# Mutating an antibody Fv against a helix-turn-helix regulator

The target was a helix-turn-helix transcriptional regulator from Bacillales, possibly a single domain of the protein.

Target sequence: MNNIVKYLRLSEKYDLTQEELAAALGVSRHTIISIEKGGSTTAEMVIKIGHFFNKDPREIFFIHDVEQSLQKEQLSAI

Starting heavy and light variable domains: VH: EVQLVESGGGLVQPGGSLRLSCAASGFTSSIYRMSWVRQAPGKGLEWVATIRDRGGYTYYLDSVKGRFTISRDSSKNTLYLQMNSLRAEDTAVYYCAPTVSNFEIYWGQGTLVTVSS VL: DIQMTQSPSSLSASVGDRVTITCKASQNVFNLLAWYQQKPGKAPKTLIYLASKLHTGVPSRFSGSGSGTDFTLTISSLQPEDFATYFCLQPFITHWTFGQGTKVEIK

Computed backbone of the complex, before any changes:
């Protein structure tokens, strides 16, 4: 599932390492690496990540065809 | 064998300047954030400033913005706090507080800053 | 922005007592809560990080629990060296905020 977790994690507001984000979410660093590479995750984790970054999960995680367009728009806005 | 050596505190008149230093050594985990936390006599702890390891992003308590500057020499693992336009309310013990990747915070011994006429 | 409220503000206890201190956050801080001990004229000492993990060298009589907004520090059997003030801290996001402290005094 494509997403912008890496960009949010590295943004000025957060600037977290993968290890720090993993600790905050109560998961392994490997889980964060897998999510950032587009690996599958649970709906529970998707919602938790949305709460952590104070965003609607649909702004973070995408279905394949939609996510390419949204990623480009979000990257352009930075 | 974590060691935090703070220095630079002292007595200064209102409007004066001081530069605090904190040298960090002995960490087995990477330091990701370095912070200054102060404690006025008989009061609780108050966060002052943080510098994040990547990007050099800095954050300040509102009452010190524009007067205090946090900086870091990553080659020496040393944290600084430049304090300008000091006020009586800045009188406190200032603690260096490095944070490693799991949000574990370490504390120095503190350095006293006294601002009085 | 995130307020940390500790309870009680002080307590009296005897050596060997079980002591419980609570901390409530005004917003969800996940597991990002630490507990610190401070004695008069001394620097803070980390006890617990990530709500429940013991800092190196901290005795096992200290334990932390909770997540989200409600957190607890427990001392299972109070020792003479444990008479101190205890603080919670959220080191999350952009600004750290501290609880007001709980003074543990000898009865």
């Amino acid at each position: 599932m494509n997403n912008i977790v890496k960009y949010l994690r590295l943004s000025e507001k957060y600037d977290l390492t993968q290890e720090e984000l993993a600790a905050a979410l109560g998961v392994s660093r490997h889980t964060i690496i897998s999510i950032e590479k587009g690996g599958s995750t649970t709906a529970e984790m998707v919602i938790k990540i949305g709460h952590f970054f104070n965003k609607d999960p649909r702004e973070i995680f995408f279905i394949h065809d939609v996510e390419q367009s949204l990623q480009k728009e979000q990257l352009s806005a930075i | 064998e974590v060691q935090l050596v703070e220095s630079g505190g002292g007595l200064v008149q209102p409007g004066g300047s001081l530069r605090l230093s904190c040298a960090a050594s002995g960490f087995t985990s990477s330091i990701y954030r370095m912070s200054w936390v102060r404690q006025a006599p008989g009061k609780g702890l108050e966060w002052v400033a943080t510098i994040r390891d990547r990007g050099g992003y800095t954050y300040y308590l509102d009452s010190v913005k524009g007067r205090f500057t946090i900086s870091r020499d990553s080659s020496k693992n040393t944290l600084y706090l430049q304090m300008n336009s000091l006020r009586a309310e800045d009188t406190a013990v200032y603690y260096c507080a490095p944070t490693v990747s799991n949000f574990e915070i370490y504390w120095g011994q503190g350095t006293l800053v006294t601002v009085s006429s | 922005d995130i307020q940390m409220t500790q309870s009680p503000s002080s307590l009296s206890a005897s050596v060997g007592d079980r002591v419980t201190i609570t901390c409530k956050a005004s917003q969800n801080v996940f597991n990002l809560l630490a507990w610190y001990q401070q004695k008069p004229g001394k620097a803070p000492k980390t006890l617990i990080y990530l709500a429940s993990k013991l800092h190196t060298g901290v005795p096992s009589r200290f334990s932390g629990s909770g997540s989200g907004t409600d957190f607890t520090l427990t001392i299972s059997s109070l020792q003479p060296e444990d008479f101190a003030t205890y603080f919670c801290l959220q080191p999350f996001i952009t600004h750290w905020t501290f609880g007001q402290g709980t003074k543990v005094e000898i009865k």

Numbering ran sequentially along each chain, without an antibody numbering scheme. The target site comprised the loop from E12 to T17, the acidic pair E19 and E20, the small residues A23 and A24, and a helical patch at K48, H51 and F52, with L10, L25 and G26 nearby.

All structures and binding outcomes were computed predictions, and none was measured. Each variant was compared with its parent, the best design up to that point, and its mutations were kept only if it ranked better.

## Variant 1

Heavy S101E ranked far better than the starting design and became the parent. In CDR-H3, serine had hydrogen-bonded to target E19. The longer glutamate still packed there, but also reached target T17 and hydrogen-bonded to it, while the heavy N102 backbone gained a bond to target E20. These additions may have outweighed placing a negative charge near E20.

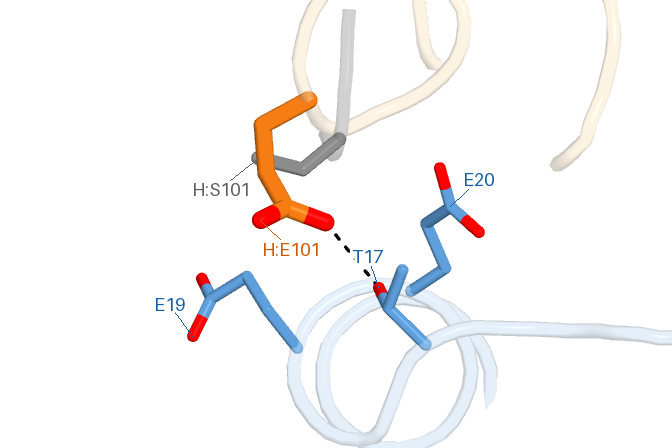
Heavy S101E beside target T17, E19 and E20, with the old side chain gray, the new one orange and target residues blue. Here and below, any dashes link polar atoms that lie close in one sampled model; some don't hold up in repeat predictions, and the text doesn't count them.

## Variant 2

Light F92Y was predicted to bind worse. This CDR-L3 ring had packed on target Y14 and F52. Tyrosine added a hydrogen bond to the F52 backbone but left Y14, and the pose shifted, pulling heavy Y59 off target D15. The new bond apparently did not pay for the rearrangement.

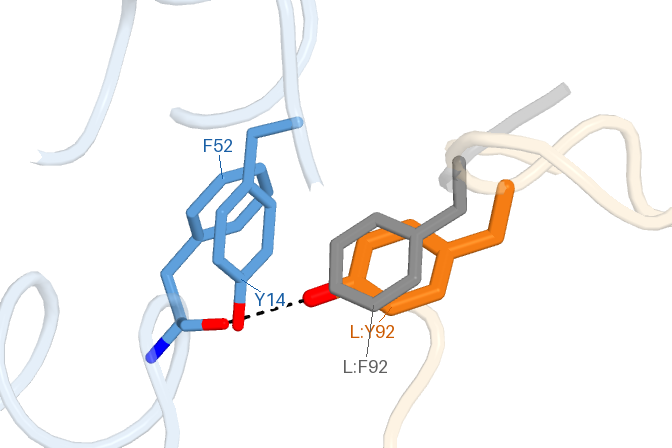
Light F92Y with target Y14 and F52.

## Variant 3

With heavy V100T/E101S and light A51I, predicted affinity increased, and this became the parent. The restored serine packed on target E19, giving up the bond to T17 but removing the charge beside E20. Neither heavy T100 nor light I51 made steady target contact. In a shifted pose, heavy R52 gained a salt bridge to target E20 and heavy Y57 packed on target E12 and D15. Better charge pairing may have helped, though no mutation was isolated.

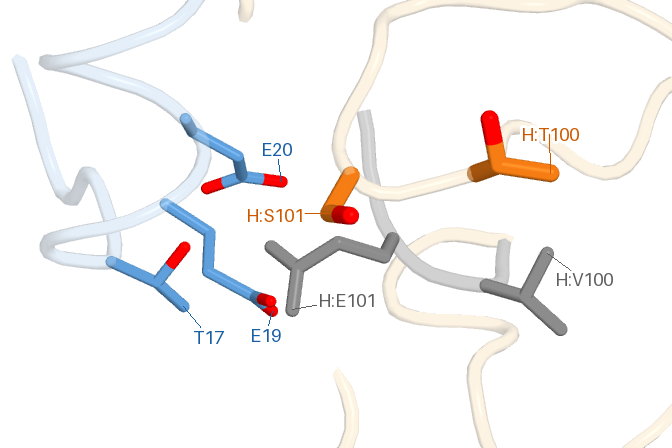
Heavy E101S/V100T near target T17, E19 and E20.

## Variant 4

Heavy Y32A/R33K with light F92Y ranked about level with the parent. In CDR-H1, alanine traded packing on target T17 for E20. Lysine lost the arginine's salt bridge to target E20 and its bond to the D15 backbone, and light Y92 kept only target F52. The contacts did not explain why these losses cost so little.

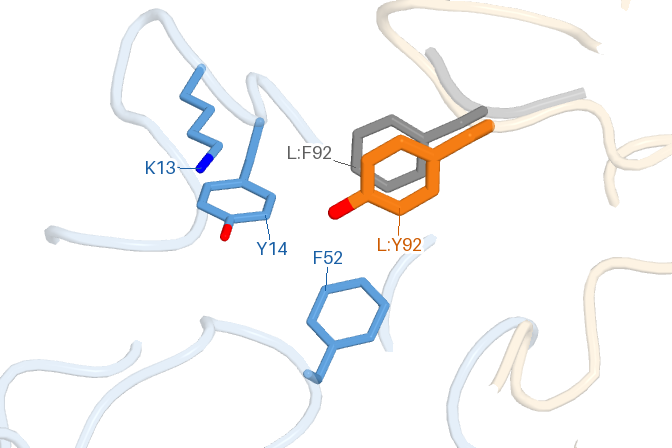
Light F92Y with target K13, Y14 and F52.

## Variant 5

Heavy S29I/Y32A with light F92Y left predicted affinity essentially unchanged. Heavy position 29 stayed off the target, heavy A32 lost T17, and light Y92 again packed on target F52 without Y14. The heavy Y32 ring therefore looked dispensable.

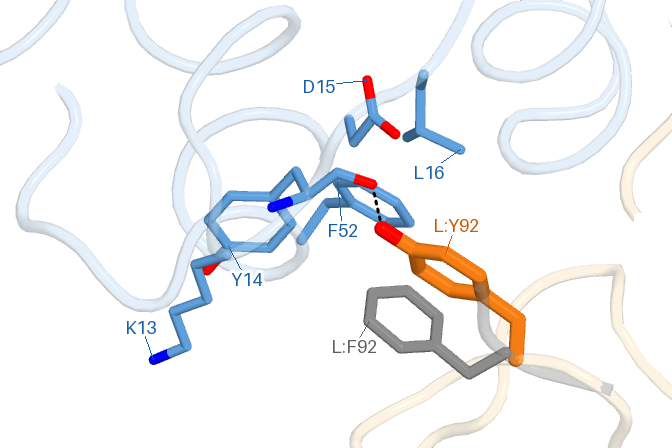
Light F92Y beside target K13 to L16 and F52.

## Variant 6

Heavy Y59L was predicted to bind about as well as the parent. The CDR-H2 tyrosine had hydrogen-bonded to the target E12 backbone, whereas leucine made no steady contact. As a lone mutation, it suggested that this bond contributed little.

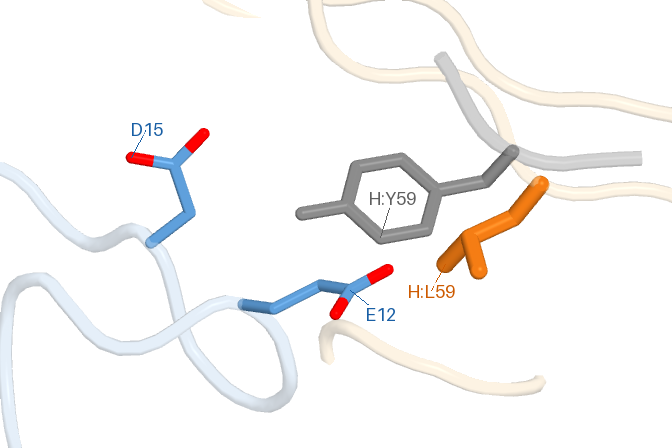
Heavy Y59L near target E12 and D15.

## Variant 7

The modelled interaction got much weaker with heavy R52H/Y59H and light N31V. Histidine, shorter than arginine and usually neutral, bonded to target D15 but lost the salt bridges to D15 and E20. Heavy H59 only grazed target E12. In CDR-L1, valine still packed on target A24, but the backbone bonds to A23 and A24 disappeared, as did light L50's packing on A23. Given variant 6, heavy 52 and light 31 were the likelier causes.

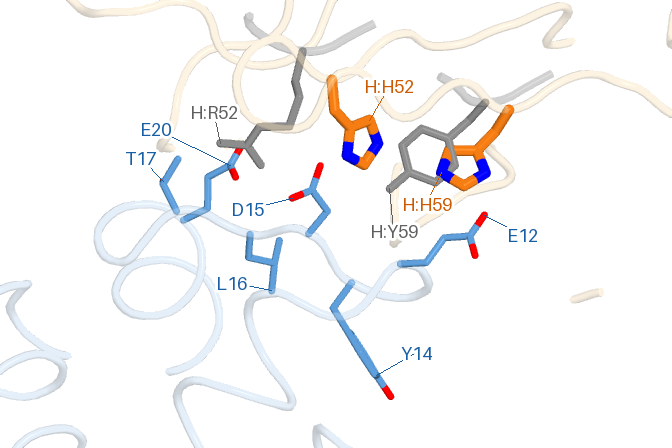
Heavy R52H/Y59H with target E12, Y14 to T17 and E20.

## Variant 8

Heavy R52K/G55R with light I93P made no clear difference to the ranking. Lysine lost both salt bridges but packed on target D15 and bonded to the Y14 backbone. Heavy R55 reached the target L10 backbone, which glycine had not, and light P93 packed on target K13 and Y14 instead of L16. Gains may have offset losses.

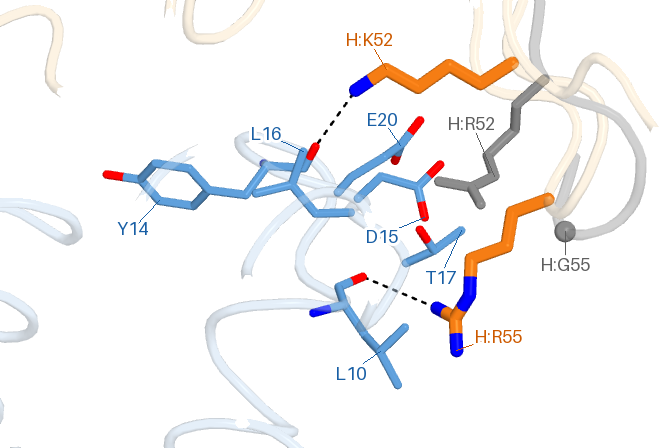
Heavy R52K/G55R with target L10, Y14 to T17 and E20.

## Variant 9

For heavy Y32N with light F92S/I93P, predicted affinity held steady. Asparagine only brushed target T17 and E20, serine abandoned target Y14 and F52, and proline kept the packing on target L16. Heavy R52 also lost its bridge to target E20. Nothing in the contacts accounted for this tolerance.

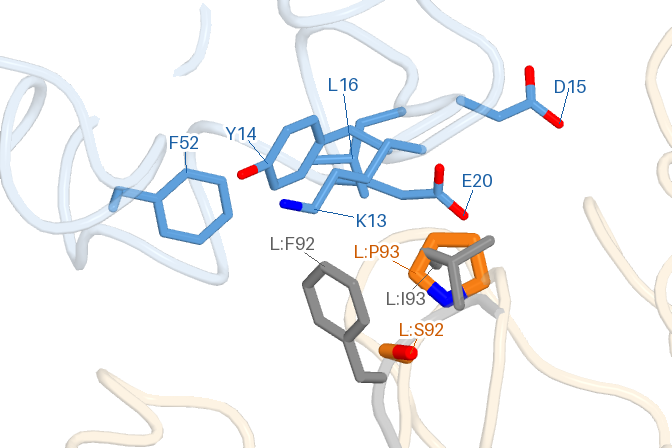
Light I93P/F92S with target K13 to L16, E20 and F52.

## Variant 10

Heavy S101E with light N31F/F92L ranked far worse. No reliable pose emerged, so the new contacts were unknown. The parent residues had touched target E19, A23, A24, Y14 and F52. Glutamate had been favorable in variant 1, on a different parent, so one possibility was that phenylalanine crowded the close approach of light 31 to the target backbone.

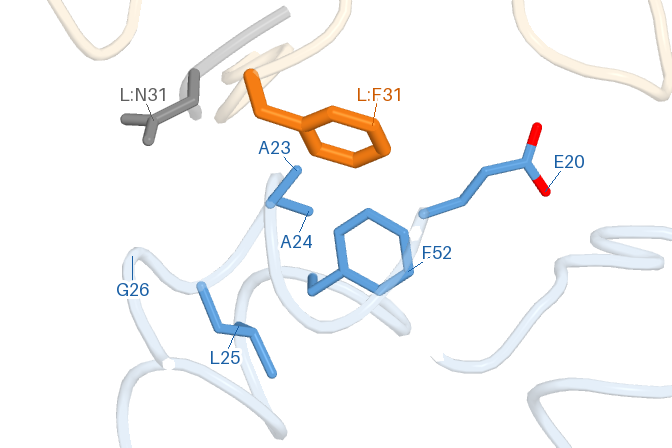
Light N31F near target E20, A23 to G26 and F52.

## Variant 11

Heavy Y57H with light L50W/F92A was expected to be a much weaker binder. Its placement on the target was uncertain. The mutations changed residues that had packed on target E12 and D15, A23, and Y14 and F52, respectively. Tryptophan may have been too bulky for the CDR-L2 position facing A23, but the effects could not be separated.

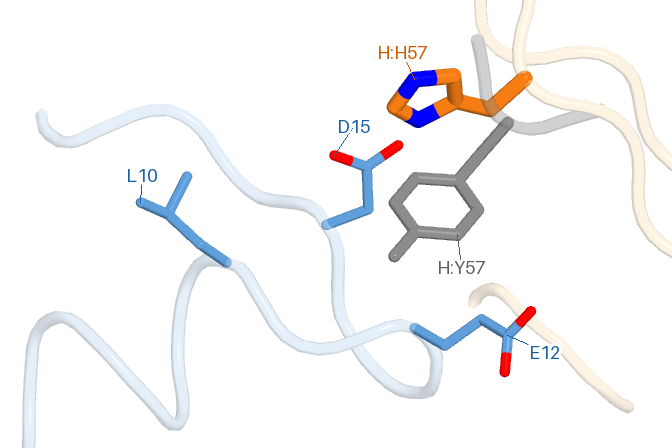
Heavy Y57H near target L10, E12 and D15.

## Variant 12

Predicted affinity decreased sharply with heavy R52G/Y57F and light L50F. Again the model settled on no trustworthy pose. Glycine removed the side chain that had bridged target D15 and E20, heavy F57 lacked the tyrosine hydroxyl, and light F50 put a ring where leucine had met target A23. Lost charge pairing and added bulk were both plausible causes.

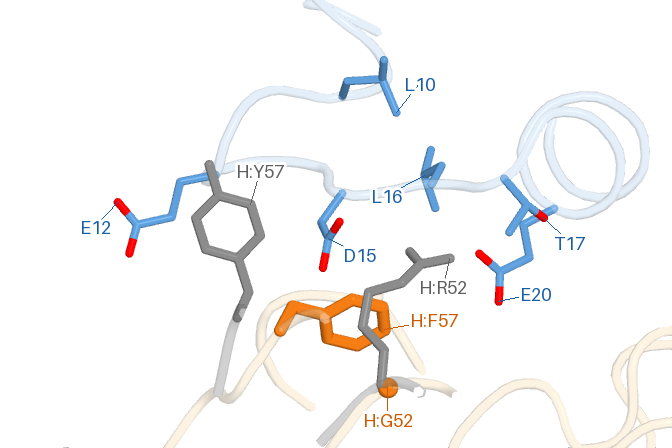
Heavy Y57F/R52G laid onto the parent's pose, with target L10, E12, D15 to T17 and E20.

## Variant 13

Heavy Y32A with light F92Y/H95P ranked better and became the parent. Alanine left target T17 and only skimmed E20. Light Y92 packed on target F52 and bonded to its backbone, while light 95 stayed off the target. The first two mutations had brought no gain in variants 4 and 5, so proline may have shaped CDR-L3 favorably, although it was never tested alone. The tyrosine bond was not a sufficient explanation, since variant 2 had it too.

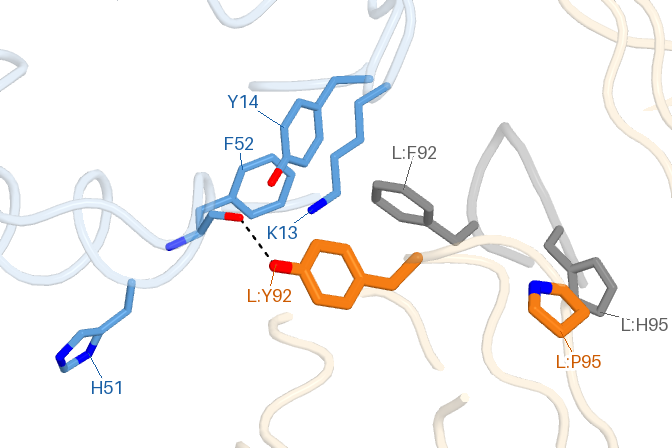
Light F92Y/H95P with target K13, Y14, H51 and F52.

## Variant 14

Heavy R33M/F103N with light L32M was predicted to bind worse. Uncharged heavy M33 lost the bridge to target E20 and the bond to the D15 backbone. In CDR-H3, asparagine made only glancing contact where phenylalanine had packed on E20. Light M32 preserved packing on target A24, pointing to the heavy mutations as the likelier cost.

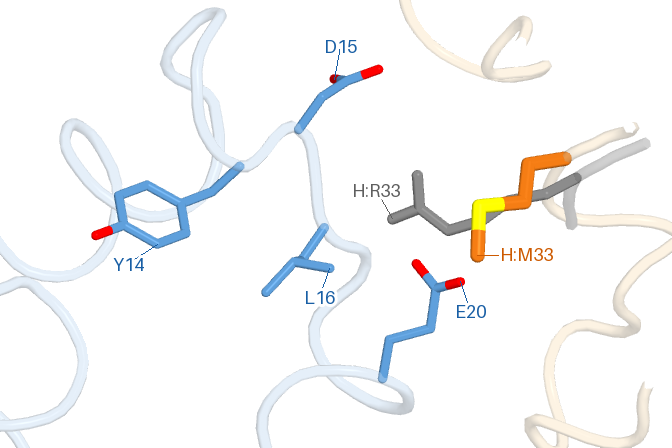
Heavy R33M near target Y14 to L16 and E20.

## Variant 15

The modelled interaction weakened with heavy R52K/D53T and light Y92S. Lysine bonded to the target D15 backbone but formed neither salt bridge, heavy 53 remained off the target, and serine lost target F52. Lysine and serine had been tolerated at these positions in variants 8 and 9, so their combination or the new parent may have mattered.

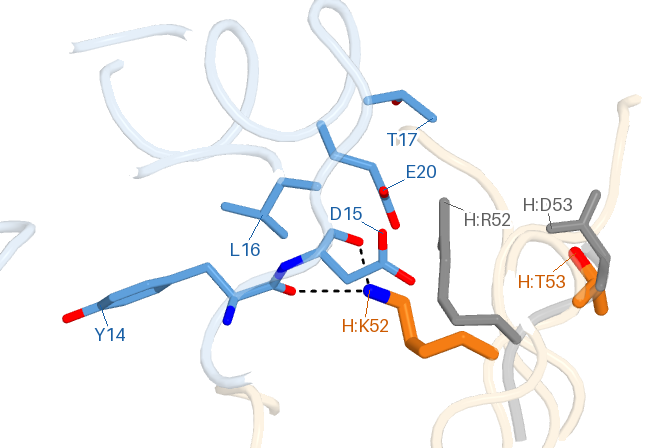
Heavy R52K/D53T with target Y14 to T17 and E20.

## Variant 16

Heavy Y57F/Y59F/F103V ranked worse. Heavy F57 kept target E12 and D15, adding packing on S11 and a bond from its own backbone to D15. Heavy F59 lost the bond to the E12 backbone. Valine no longer packed on target E20, and heavy R52 lost its bridge there. As in variant 14, reduced contact around E20 was a plausible cause.

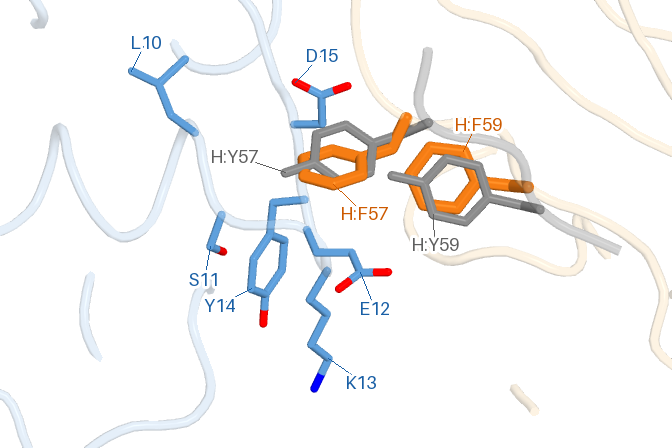
Heavy Y57F/Y59F along target L10 to D15.

## Variant 17

Heavy Y57F/S101Y with light N31Q was expected to bind much like the parent. Heavy F57 repeated its contacts from variant 16, suggesting that it had not driven that decline. Heavy Y101 extended its packing from target E19 to T17 and E20. Light Q31 lost the bond to target A23 but kept the backbone pairing with A24 and reached G26. The broader packing brought no net gain.

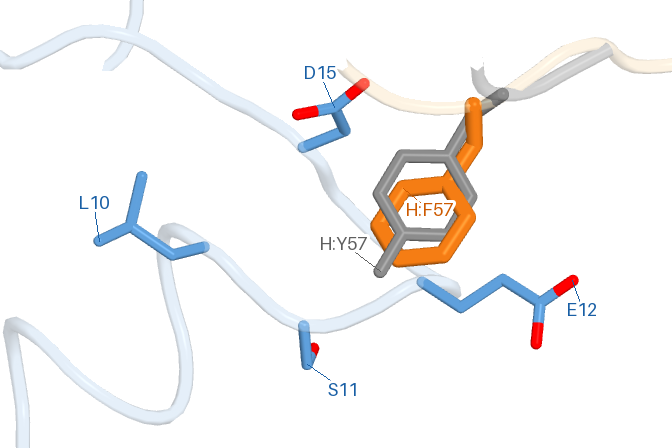
Heavy Y57F with target L10 to E12 and D15.

## Variant 18

Heavy N102R with light L50Y/Y92L was predicted to bind far worse. Arginine, like the asparagine before it, hardly met the target and formed no salt bridge. Light Y50 kept target A23 and added a bond to its backbone, light L92 packed on target F52 without the tyrosine's bond, and heavy R52 lost its bridge to target E20. The contacts did not fully explain so large a drop, but every variant with an aromatic residue at light 50 had ranked far worse.

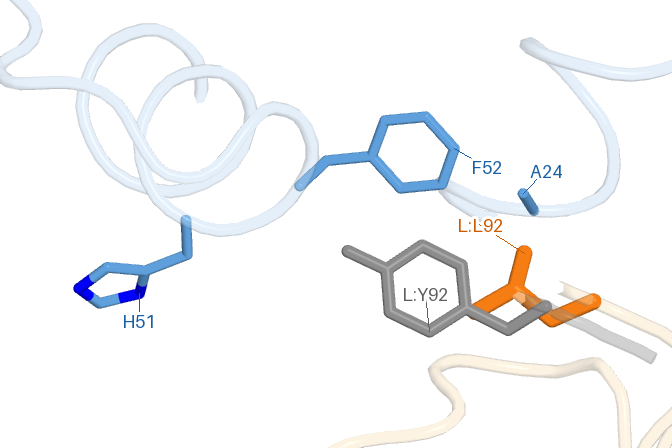
Light Y92L with target A24, H51 and F52.

## The best design

Variant 13 was the overall best and ranked far better than the start, with a confidently predicted interface. It carried heavy Y32A/V100T and light A51I/F92Y/H95P. Of these, only light Y92 made steady target contact, so much of the predicted gain was probably indirect.

Final sequences: VH: EVQLVESGGGLVQPGGSLRLSCAASGFTSSIARMSWVRQAPGKGLEWVATIRDRGGYTYYLDSVKGRFTISRDSSKNTLYLQMNSLRAEDTAVYYCAPTTSNFEIYWGQGTLVTVSS VL: DIQMTQSPSSLSASVGDRVTITCKASQNVFNLLAWYQQKPGKAPKTLIYLISKLHTGVPSRFSGSGSGTDFTLTISSLQPEDFATYFCLQPYITPWTFGQGTKVEIK

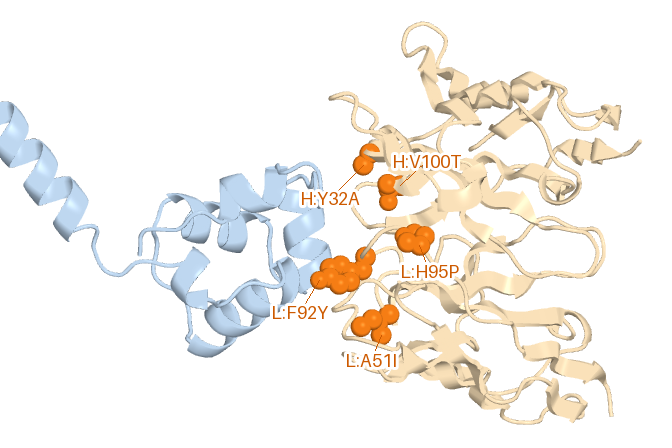
The final complex, with the target pale blue, the binder pale orange and side chains differing from the start as orange spheres.

## What the predictions favored

On the heavy chain, the predictions favored arginines at 33 and 52 facing target D15 and E20, an aromatic ring at 57 on target E12 and D15, and phenylalanine at 103 against E20. Lysine at 33 or 52 was sometimes tolerated, whereas every variant with an uncharged replacement there, or a smaller residue at 103, ranked worse. Heavy 32, 59 and 101 were more permissive.

On the light chain, they favored a polar amide at 31 and leucines at 32 and 50 against target A23 and A24. Light F30, never mutated, covered target K48, H51 and F52, and tyrosine at 92 suited F52 when accompanied by heavy A32 and light P95. The changes to avoid were hydrophobic residues at light 31 and aromatic rings at light 50, though both were tested only alongside other mutations.